# Fitting a helical minibinder to a cyanobacterial universal stress protein

The site on this universal stress protein from Cyanobacteriota posed a mixed chemical problem. Exposed tryptophan, tyrosine, leucine and methionine side chains lay among acids and arginines, so a binder had to cover greasy surface while accommodating both kinds of charge. All statements about binding here rest on computed structures and outcomes, with nothing measured experimentally.

Target sequence: MIQKILTALDYDDTCQSVFEQALDLAQATQSELKLLNVLALERDSSMMFSPYTDMDWREYEDQYRRLQTDSLKLLEDFAEKAKAVKVSADFAQEVGMAGPVICKLGKVWKADLIVVGSHGRKGLSEMLLGSVSNYVVHHATCSVMVVHQPD

Starting binder: QERRRFRFAMRMYRKFRRELREFLDQPDDMDEEEREEYIEFFRYMLRKIRRYIRRILRRRRRRRRRRRRQ

Modelled complex:
């Protein structure tokens, strides 16, 4: 029985569809919803490591603060939308490697379902999950729903 | 502004160091080459933060010397 849904959301073009599907499911199952954003420390995150970029730490801090602020506003807006349709919702913003953080919170909070995006892969590469969704599918201790991102 | 940026740099240094330690201790399915790339990323970030902190400390010493001469 699904009663607790953990939904991982990034500040990108996938978050709206991931949130909407998680919200629809929470309504249908009368589940509580927890929205999670992970400010990733991984090299493939929006905080880039590149041998061709001489980004100093000040530039990194500025980008980090913008992402932190924008992502938090996103979570607040989505939580308000959930409450407007009578779904119990709260949110958290964490720092770390996204896959491990998602799985750890899912275990600690005892989520019945974790919802993640596929990060928009297509074709033969569309049959491959993104690094975060792949990690979560392999390591989660509960069911996982991957929201497919169309072209 | 400099004090705020210094506190952020110290916080992130501790966070990256902790994440690297946990990453090294965690068994996972990641292949060896990919794992090494993550370790190098964390080490690169720690070096970058350290350079920034040193730059702030040098600037503070220069400002103190100028004020004493005025």
């Amino acid at each position: 029985m699904i009663q607790k849904i953990l939904t991982a959301l990034d500040y990108d073009d996938t978050c709206q569809s991931v949130f909407e599907q998680a919200l629809d499911l929470a309504q249908a199952t009368q589940s509580e919803l927890k929205l999670l954003n992970v400010l990733a420390l991984e090299r493939d995150s929006s905080m880039m490591f590149s041998p061709y970029t001489d980004m100093d730490w000040r530039e990194y801090e500025d980008q980090y603060r913008r992402l932190q602020t924008d992502s938090l506003k996103l979570l607040e807006d989505f939580a308000e939308k959930a409450k407007a349709v009578k779904v119990s919702a709260d949110f958290a913003q964490e720092v770390g490697m996204a896959g491990p953080v998602i799985c750890k919170l899912g275990k600690v909070w005892k989520a019945d379902l974790i919802v993640v995006g596929s990060h928009g892969r297509k074709g033969l590469s569309e049959m491959l999950l993104g690094s975060v969704s792949n990690y979560v599918v392999h390591h989660a201790t509960c069911s996982v729903m991957v929201v497919h991102q169309p072209d | 502004q400099e004090r705020r940026r210094f506190r952020f740099a110290m916080r992130m240094y501790r966070k990256f160091r902790r994440e690297l330690r946990e990453f090294l201790d965690q068994p996972d399915d990641m292949d060896e080459e990919e794992r090494e790339e993550y370790i190098e990323f964390f080490r690169y970030m720690l070096r970058k933060i350290r350079r920034y902190i040193r730059r702030i400390l040098r600037r503070r010493r220069r400002r103190r010397r100028r004020r004493r001469r005025q």

The 70-residue binder began with two helices against the site. Its Phe8, Ala9, Met12, Met45, Lys48, Ile49 and Tyr52 surrounded target Trp57, while another group covered target Leu41 and Met97. A script chose the mutations, always in the binder, and applied them to the running best, initially the starting design.

## 1. Arg5→Asp/Met30→Asp

Binder Arg5, in helix 1, formed salt bridges with target Glu61 and Asp62 while lying against the like-charged target Arg58. Binder Met30, in the loop, had no lasting contact. With both changed to aspartate, predicted target engagement was reduced relative to the running best. No reliable pose emerged. Repulsion from the target's acids was plausible, though either mutation could have contributed.

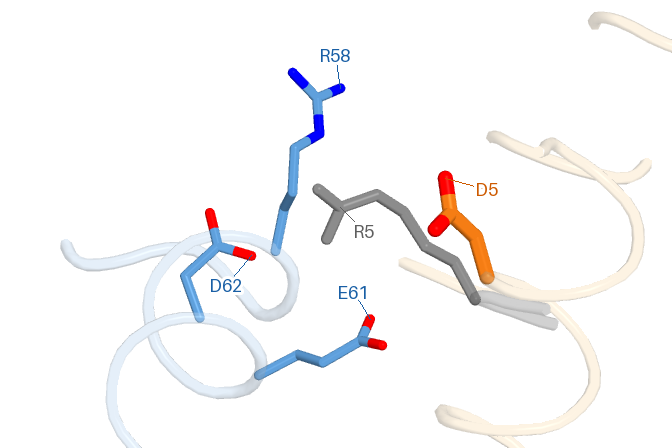
Arg5→Asp laid onto the earlier pose, with the old side chain gray, the new one orange, and target Arg58, Glu61 and Asp62 blue. Each close-up shows one of several predicted models, with close polar atoms joined by dashes; a bond that most other predictions lack is treated as absent in the text.

## 2. Arg5→Asp/Phe42→Tyr

The same charge reversal came with a hydroxyl on binder Phe42, which rested on target Met97 from helix 2. This variant was expected to bind far less avidly than the running best. Its placement was uncertain, so contacts could not apportion the loss.

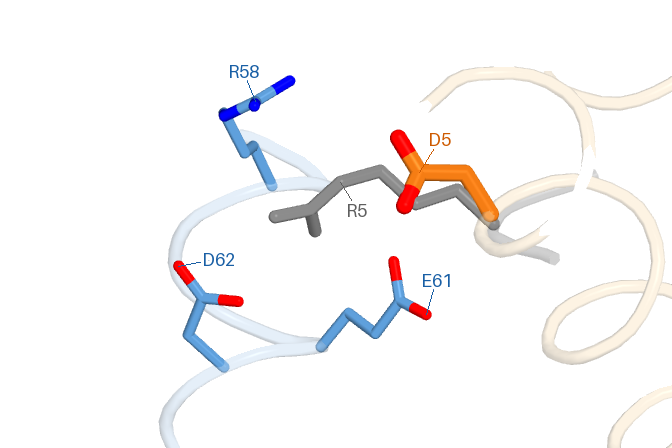
Arg5→Asp beside target Arg58, Glu61 and Asp62.

## 3. Arg55→Tyr

Binder Arg55, in helix 2, had no regular partner on the target. Carrying tyrosine there, the binder was predicted to bind less readily. It found no dependable pose, and the contacts did not explain the decline.

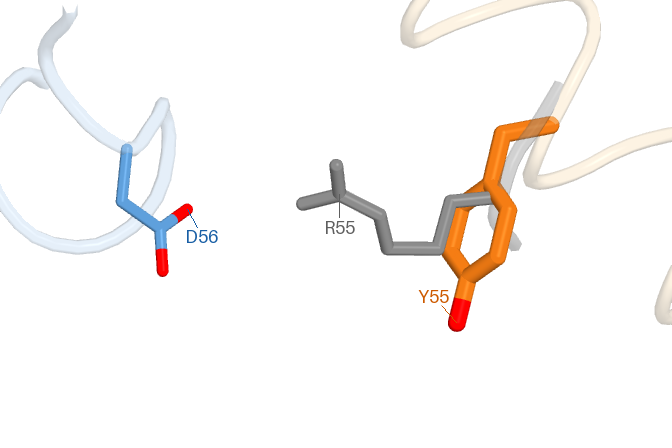
Arg55→Tyr near target Asp56.

## 4. Tyr38→Trp/Phe42→Leu

Both binder rings lay against target Met97 from helix 2, and Tyr38 also touched target Glu42. The short version for enlarging one and making the other aliphatic: worse predicted binding. No trustworthy geometry resulted, but together the mutations may have spoiled the fit around that methionine.

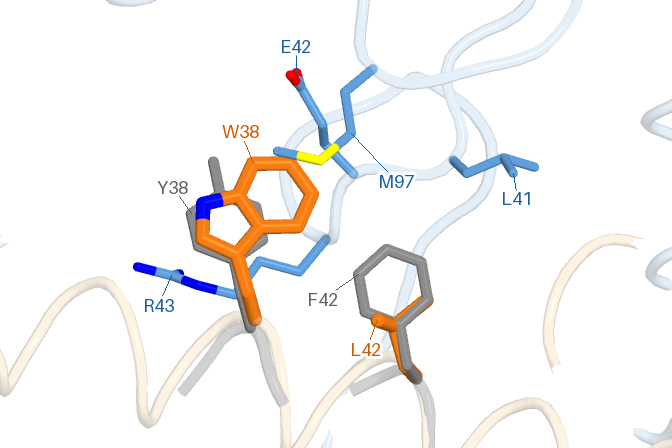
Tyr38→Trp/Phe42→Leu laid onto the earlier pose, with target Leu41, Glu42, Arg43 and Met97.

## 5. Ala9→Leu/Phe41→Leu

Binder Ala9, in helix 1, touched target Trp57, while binder Phe41, in helix 2, spanned target Leu41, Glu42, Arg43 and Phe49. With leucine at both positions, modelled engagement fell far below that of the running best. The pose was unresolved. Crowding at the tryptophan, loss of a broad aromatic face, or both could have been responsible.

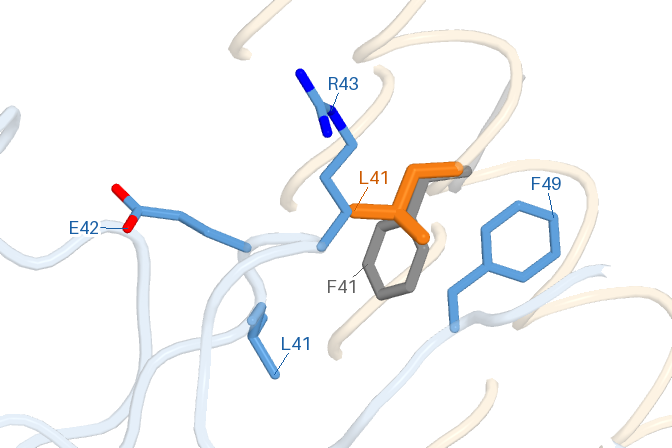
Binder Phe41→Leu laid onto the earlier pose, with target Leu41, Glu42, Arg43 and Phe49.

## 6. Arg5→Asp

Here the binder arginine bridging target Glu61 and Asp62 was changed alone. The variant was expected to bind less avidly than the running best. Although it could not be placed reliably, the result suggested that pairing with those acids outweighed the cost of sitting near target Arg58.

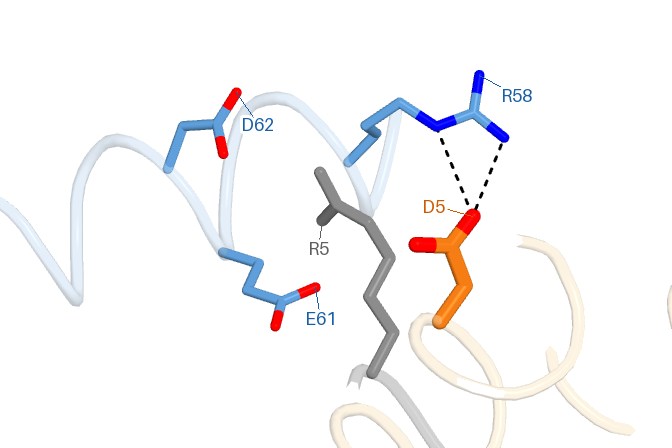
Arg5→Asp with target Arg58, Glu61 and Asp62.

## 7. Phe42→Tyr

Binder Phe42, lying on target Met97, now received its hydroxyl alone. So modified, the binder was predicted to bind about as before, and the mutation was not kept. The tyrosine still met Met97, but the pose shifted. Binder Met12 and Phe16 reached target Val95 and binder Glu22 paired with target Lys104, while binder Glu19 and Phe23 left target Leu41 and Met97, respectively. Gains and losses apparently balanced.

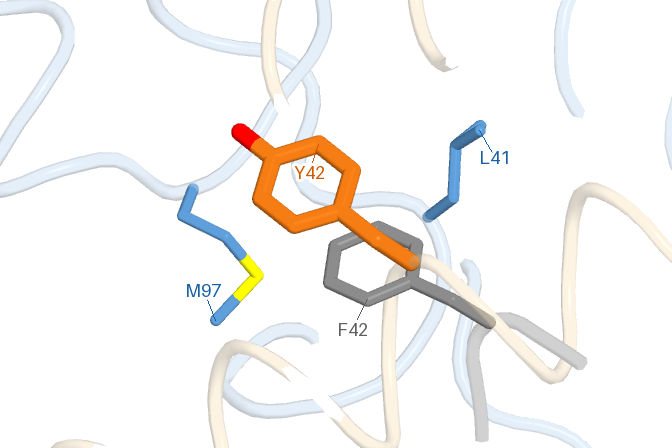
Phe42→Tyr beside target Leu41 and Met97.

## 8. Phe8→Tyr/Ile49→Ala

Binder Phe8 nestled among target Trp57, Glu61 and Tyr64, and binder Ile49 met the same tryptophan from the other helix. In short, the pair gave much worse predicted binding. No convincing pose remained. Burying a hydroxyl and opening a cavity can each be costly, and either might have disturbed the enclosure of the tryptophan.

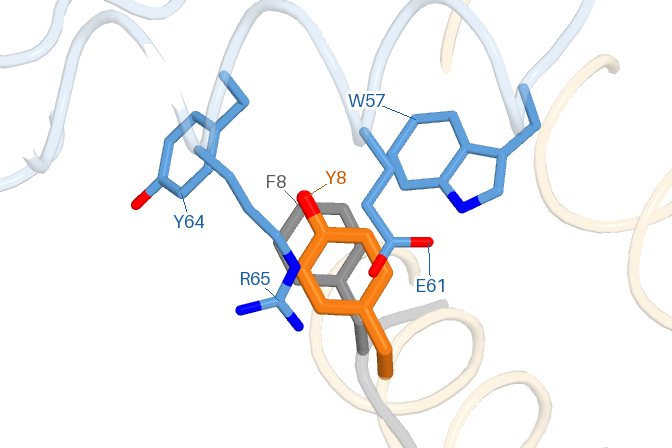
Phe8→Tyr laid onto the earlier pose, with target Trp57, Glu61, Tyr64 and Arg65.

## 9. Ala9→Phe/Glu37→Ile

Binder Ala9 abutted target Trp57, and binder Glu37, in helix 2, formed a salt bridge with target Arg43. Replacing both with large hydrophobic residues sharply reduced computed engagement. The binder's position was uncertain. As in variant 5, position 9 may have lacked room, but neither variant isolated that effect.

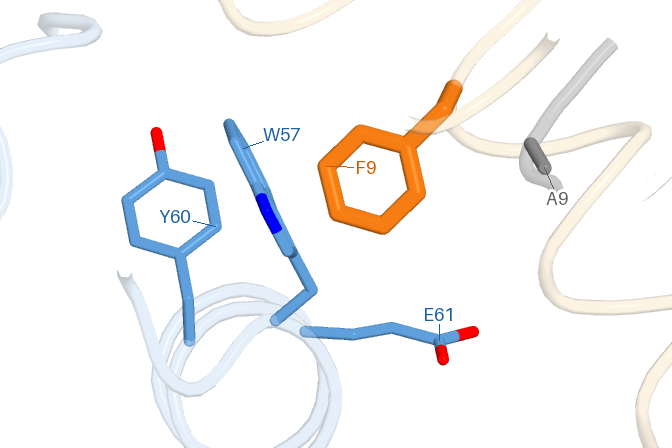
Ala9→Phe beside target Trp57, Tyr60 and Glu61.

## 10. Tyr44→Met

Binder Tyr44, in helix 2, made no persistent contact. The methionine variant was expected to bind about as avidly as the running best and was not carried forward. Met44 settled against target Pro51 and Tyr52, and binder Lys48 moved its hydrogen bond from the backbone of target Met55 to that of Thr53. The added packing seemed to bring no net benefit.

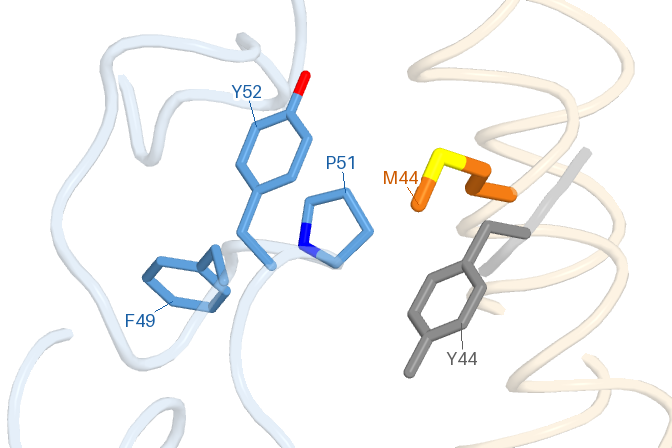
Tyr44→Met with target Phe49, Pro51 and Tyr52.

## 11. Phe23→Leu

Binder Phe23, late in helix 1, leaned on target Met97. With leucine in its place, the binder was predicted to bind far more readily and became the running best. Yet Leu23 held no consistent contact, and binder Glu19 lost touch with target Leu41. The contacts did not explain the gain, though a smaller side chain perhaps let the helices seat more comfortably.

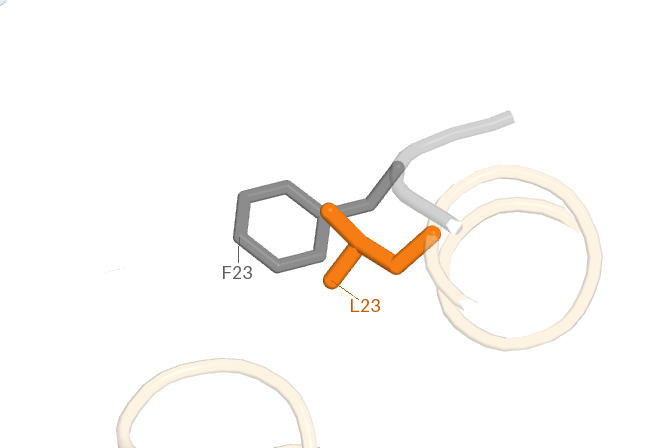
Phe23→Leu with the old binder laid onto the new pose and no target residue near enough to draw.

## 12. Glu19→Ala/Gln70→Thr

Binder Glu19, in helix 1, now lay against target Met97, while the binder's terminal Gln70 had no stable partner. The short version for this pair: better predicted binding, and both mutations were kept. Ala19 stayed on Met97, joined by binder Leu23, and Thr70 remained free. Binder Glu37 exchanged its salt bridge to target Arg43 for a hydrogen bond to target Ser45. Removing a charge from a greasy patch plausibly helped, although that mutation was never tested alone.

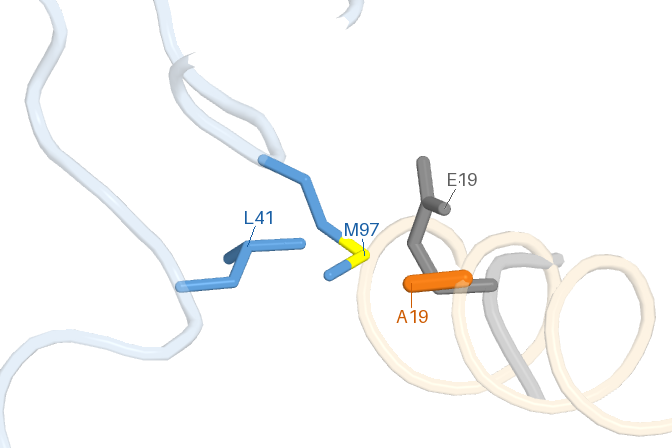
Glu19→Ala beside target Leu41 and Met97.

## 13. Gln26→Asp/Phe42→Tyr

Binder Gln26 sat in the loop without a regular contact, while binder Phe42 now covered target Leu41, Glu42 and Met97. Mutating both greatly reduced predicted engagement relative to the running best. Asp26 found no partner. Tyr42 hydrogen-bonded to the backbone of target Leu41, but binder Lys15 left that leucine, and binder Ala19 and Leu23 left target Met97. The new bond may have cost hydrophobic packing. Since the tyrosine alone was neutral in variant 7, the aspartate or the altered background probably mattered.

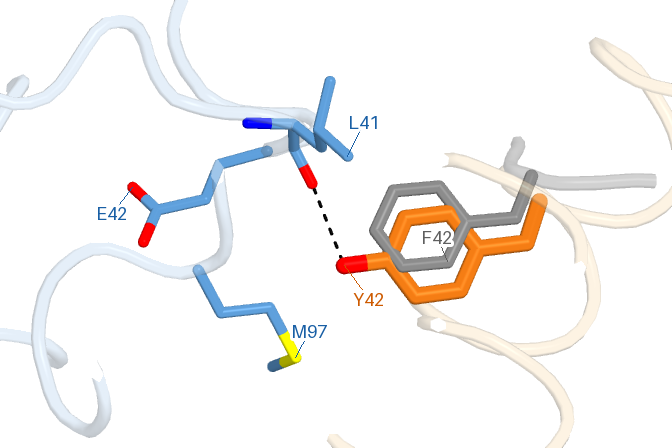
Phe42→Tyr with target Leu41, Glu42 and Met97.

## 14. Tyr52→Met

Binder Tyr52, in helix 2, lay across target Trp57 and Arg58. The methionine variant was expected to bind far less avidly than the running best. Met52 retained only the tryptophan, and binder Arg5 lost its packing against target Arg58 and Glu61, along with its salt bridge to the latter. The ring seemed to brace this end of the interface, and new packing on target Met55 did not compensate.

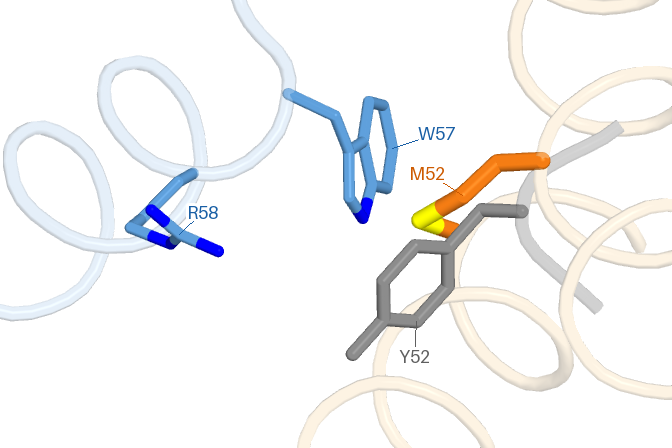
Tyr52→Met beside target Trp57 and Arg58.

## 15. Arg5→Asp/Met45→Ile

Binder Arg5 still bridged target Glu61 and Asp62, and binder Met45, in helix 2, touched target Trp57 and Tyr60. Bearing both mutations, the binder was predicted to bind much less readily. No reliable pose emerged. The charge reversal was already suspect, so the branched isoleucine could not be judged separately.

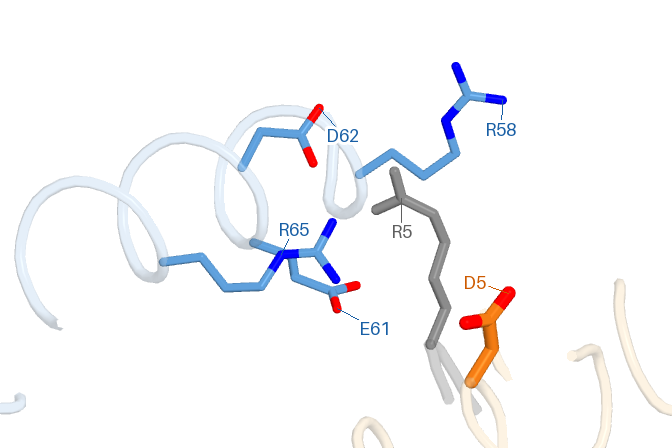
Arg5→Asp laid onto the earlier pose, with target Arg58, Glu61, Asp62 and Arg65.

## 16. Arg5→Asp

The binder's partner for target Glu61 and Asp62 was again reversed alone, now in the newer background. Put briefly, predicted binding was far worse. The pose was again indeterminate. This mutation sufficed for a large loss, consistent with an acid being unwelcome opposite those carboxylates.

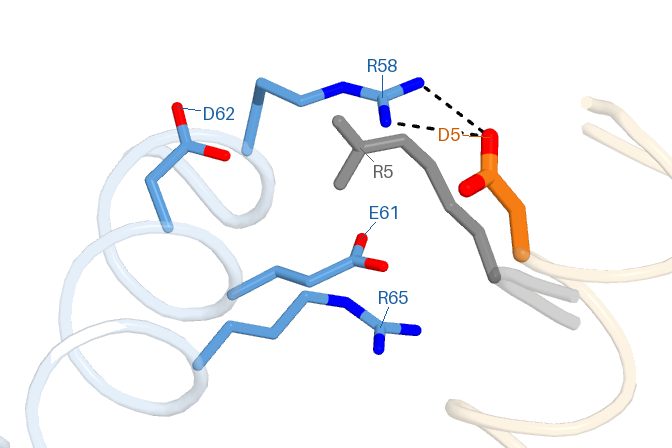
Arg5→Asp with target Arg58, Glu61, Asp62 and Arg65.

## 17. Glu37→Lys/Glu40→Arg

In helix 2, binder Glu37 hydrogen-bonded to target Ser45, and binder Glu40 touched target Met48. Making both basic improved predicted engagement relative to the running best, and both mutations were kept. Lys37 hydrogen-bonded to target Ser46, Arg40 had no lasting contact, and binder Asp29 gained a hydrogen bond and packing with target Tyr135. Positive charge may have suited the stretch bearing target Glu42 and Asp44, though neither mutation could be credited alone.

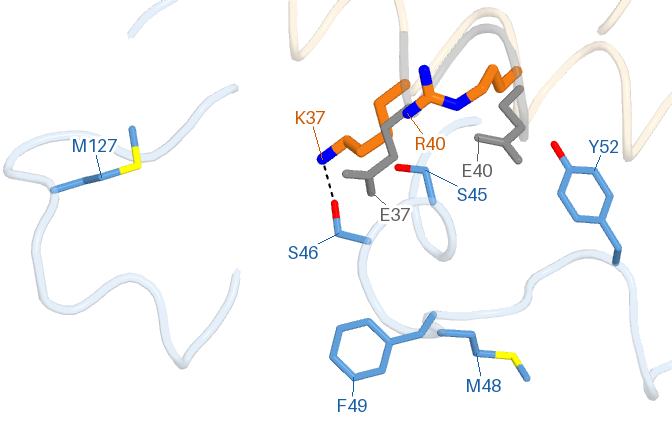
Glu37→Lys/Glu40→Arg with target residues including Ser45, Ser46 and Met48.

## The final design and what the target wanted

Variant 17 was the overall best, carrying Glu19→Ala/Phe23→Leu/Glu37→Lys/Glu40→Arg/Gln70→Thr. It was predicted to bind far better than the start, with a confidently modelled interface.

Final binder: QERRRFRFAMRMYRKFRRALRELLDQPDDMDEEEREKYIRFFRYMLRKIRRYIRRILRRRRRRRRRRRRT

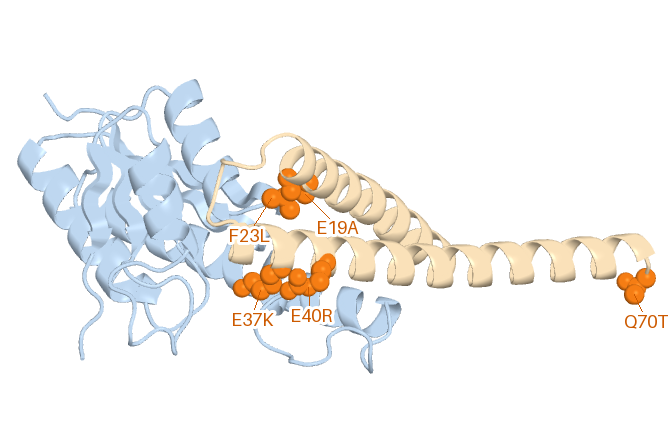
The final complex, with the target pale blue, the binder pale orange, and side chains differing from the start as orange spheres.

The predictions favored a snug hydrophobic enclosure of target Trp57 by binder Phe8, Ala9, Met12, Met45, Ile49 and Tyr52, flanked by binder Arg5 facing target Glu61 and Asp62. Single mutations supported the positive charge at 5 and the aromatic ring at 52 most directly. Around target Leu41, Glu42 and Met97, the favored binder kept aromatics at 38, 41 and 42, with leucine at 23 and, less certainly, a small neutral residue at 19. Basic residues at 37 and 40 were favored as a pair.

The predictions argued against aspartate at binder position 5, phenylalanine at 23, methionine at 52 and tyrosine at 55. On evidence from paired mutations only, they also disfavored added bulk at 9 and smaller side chains at 41, 42 and 49.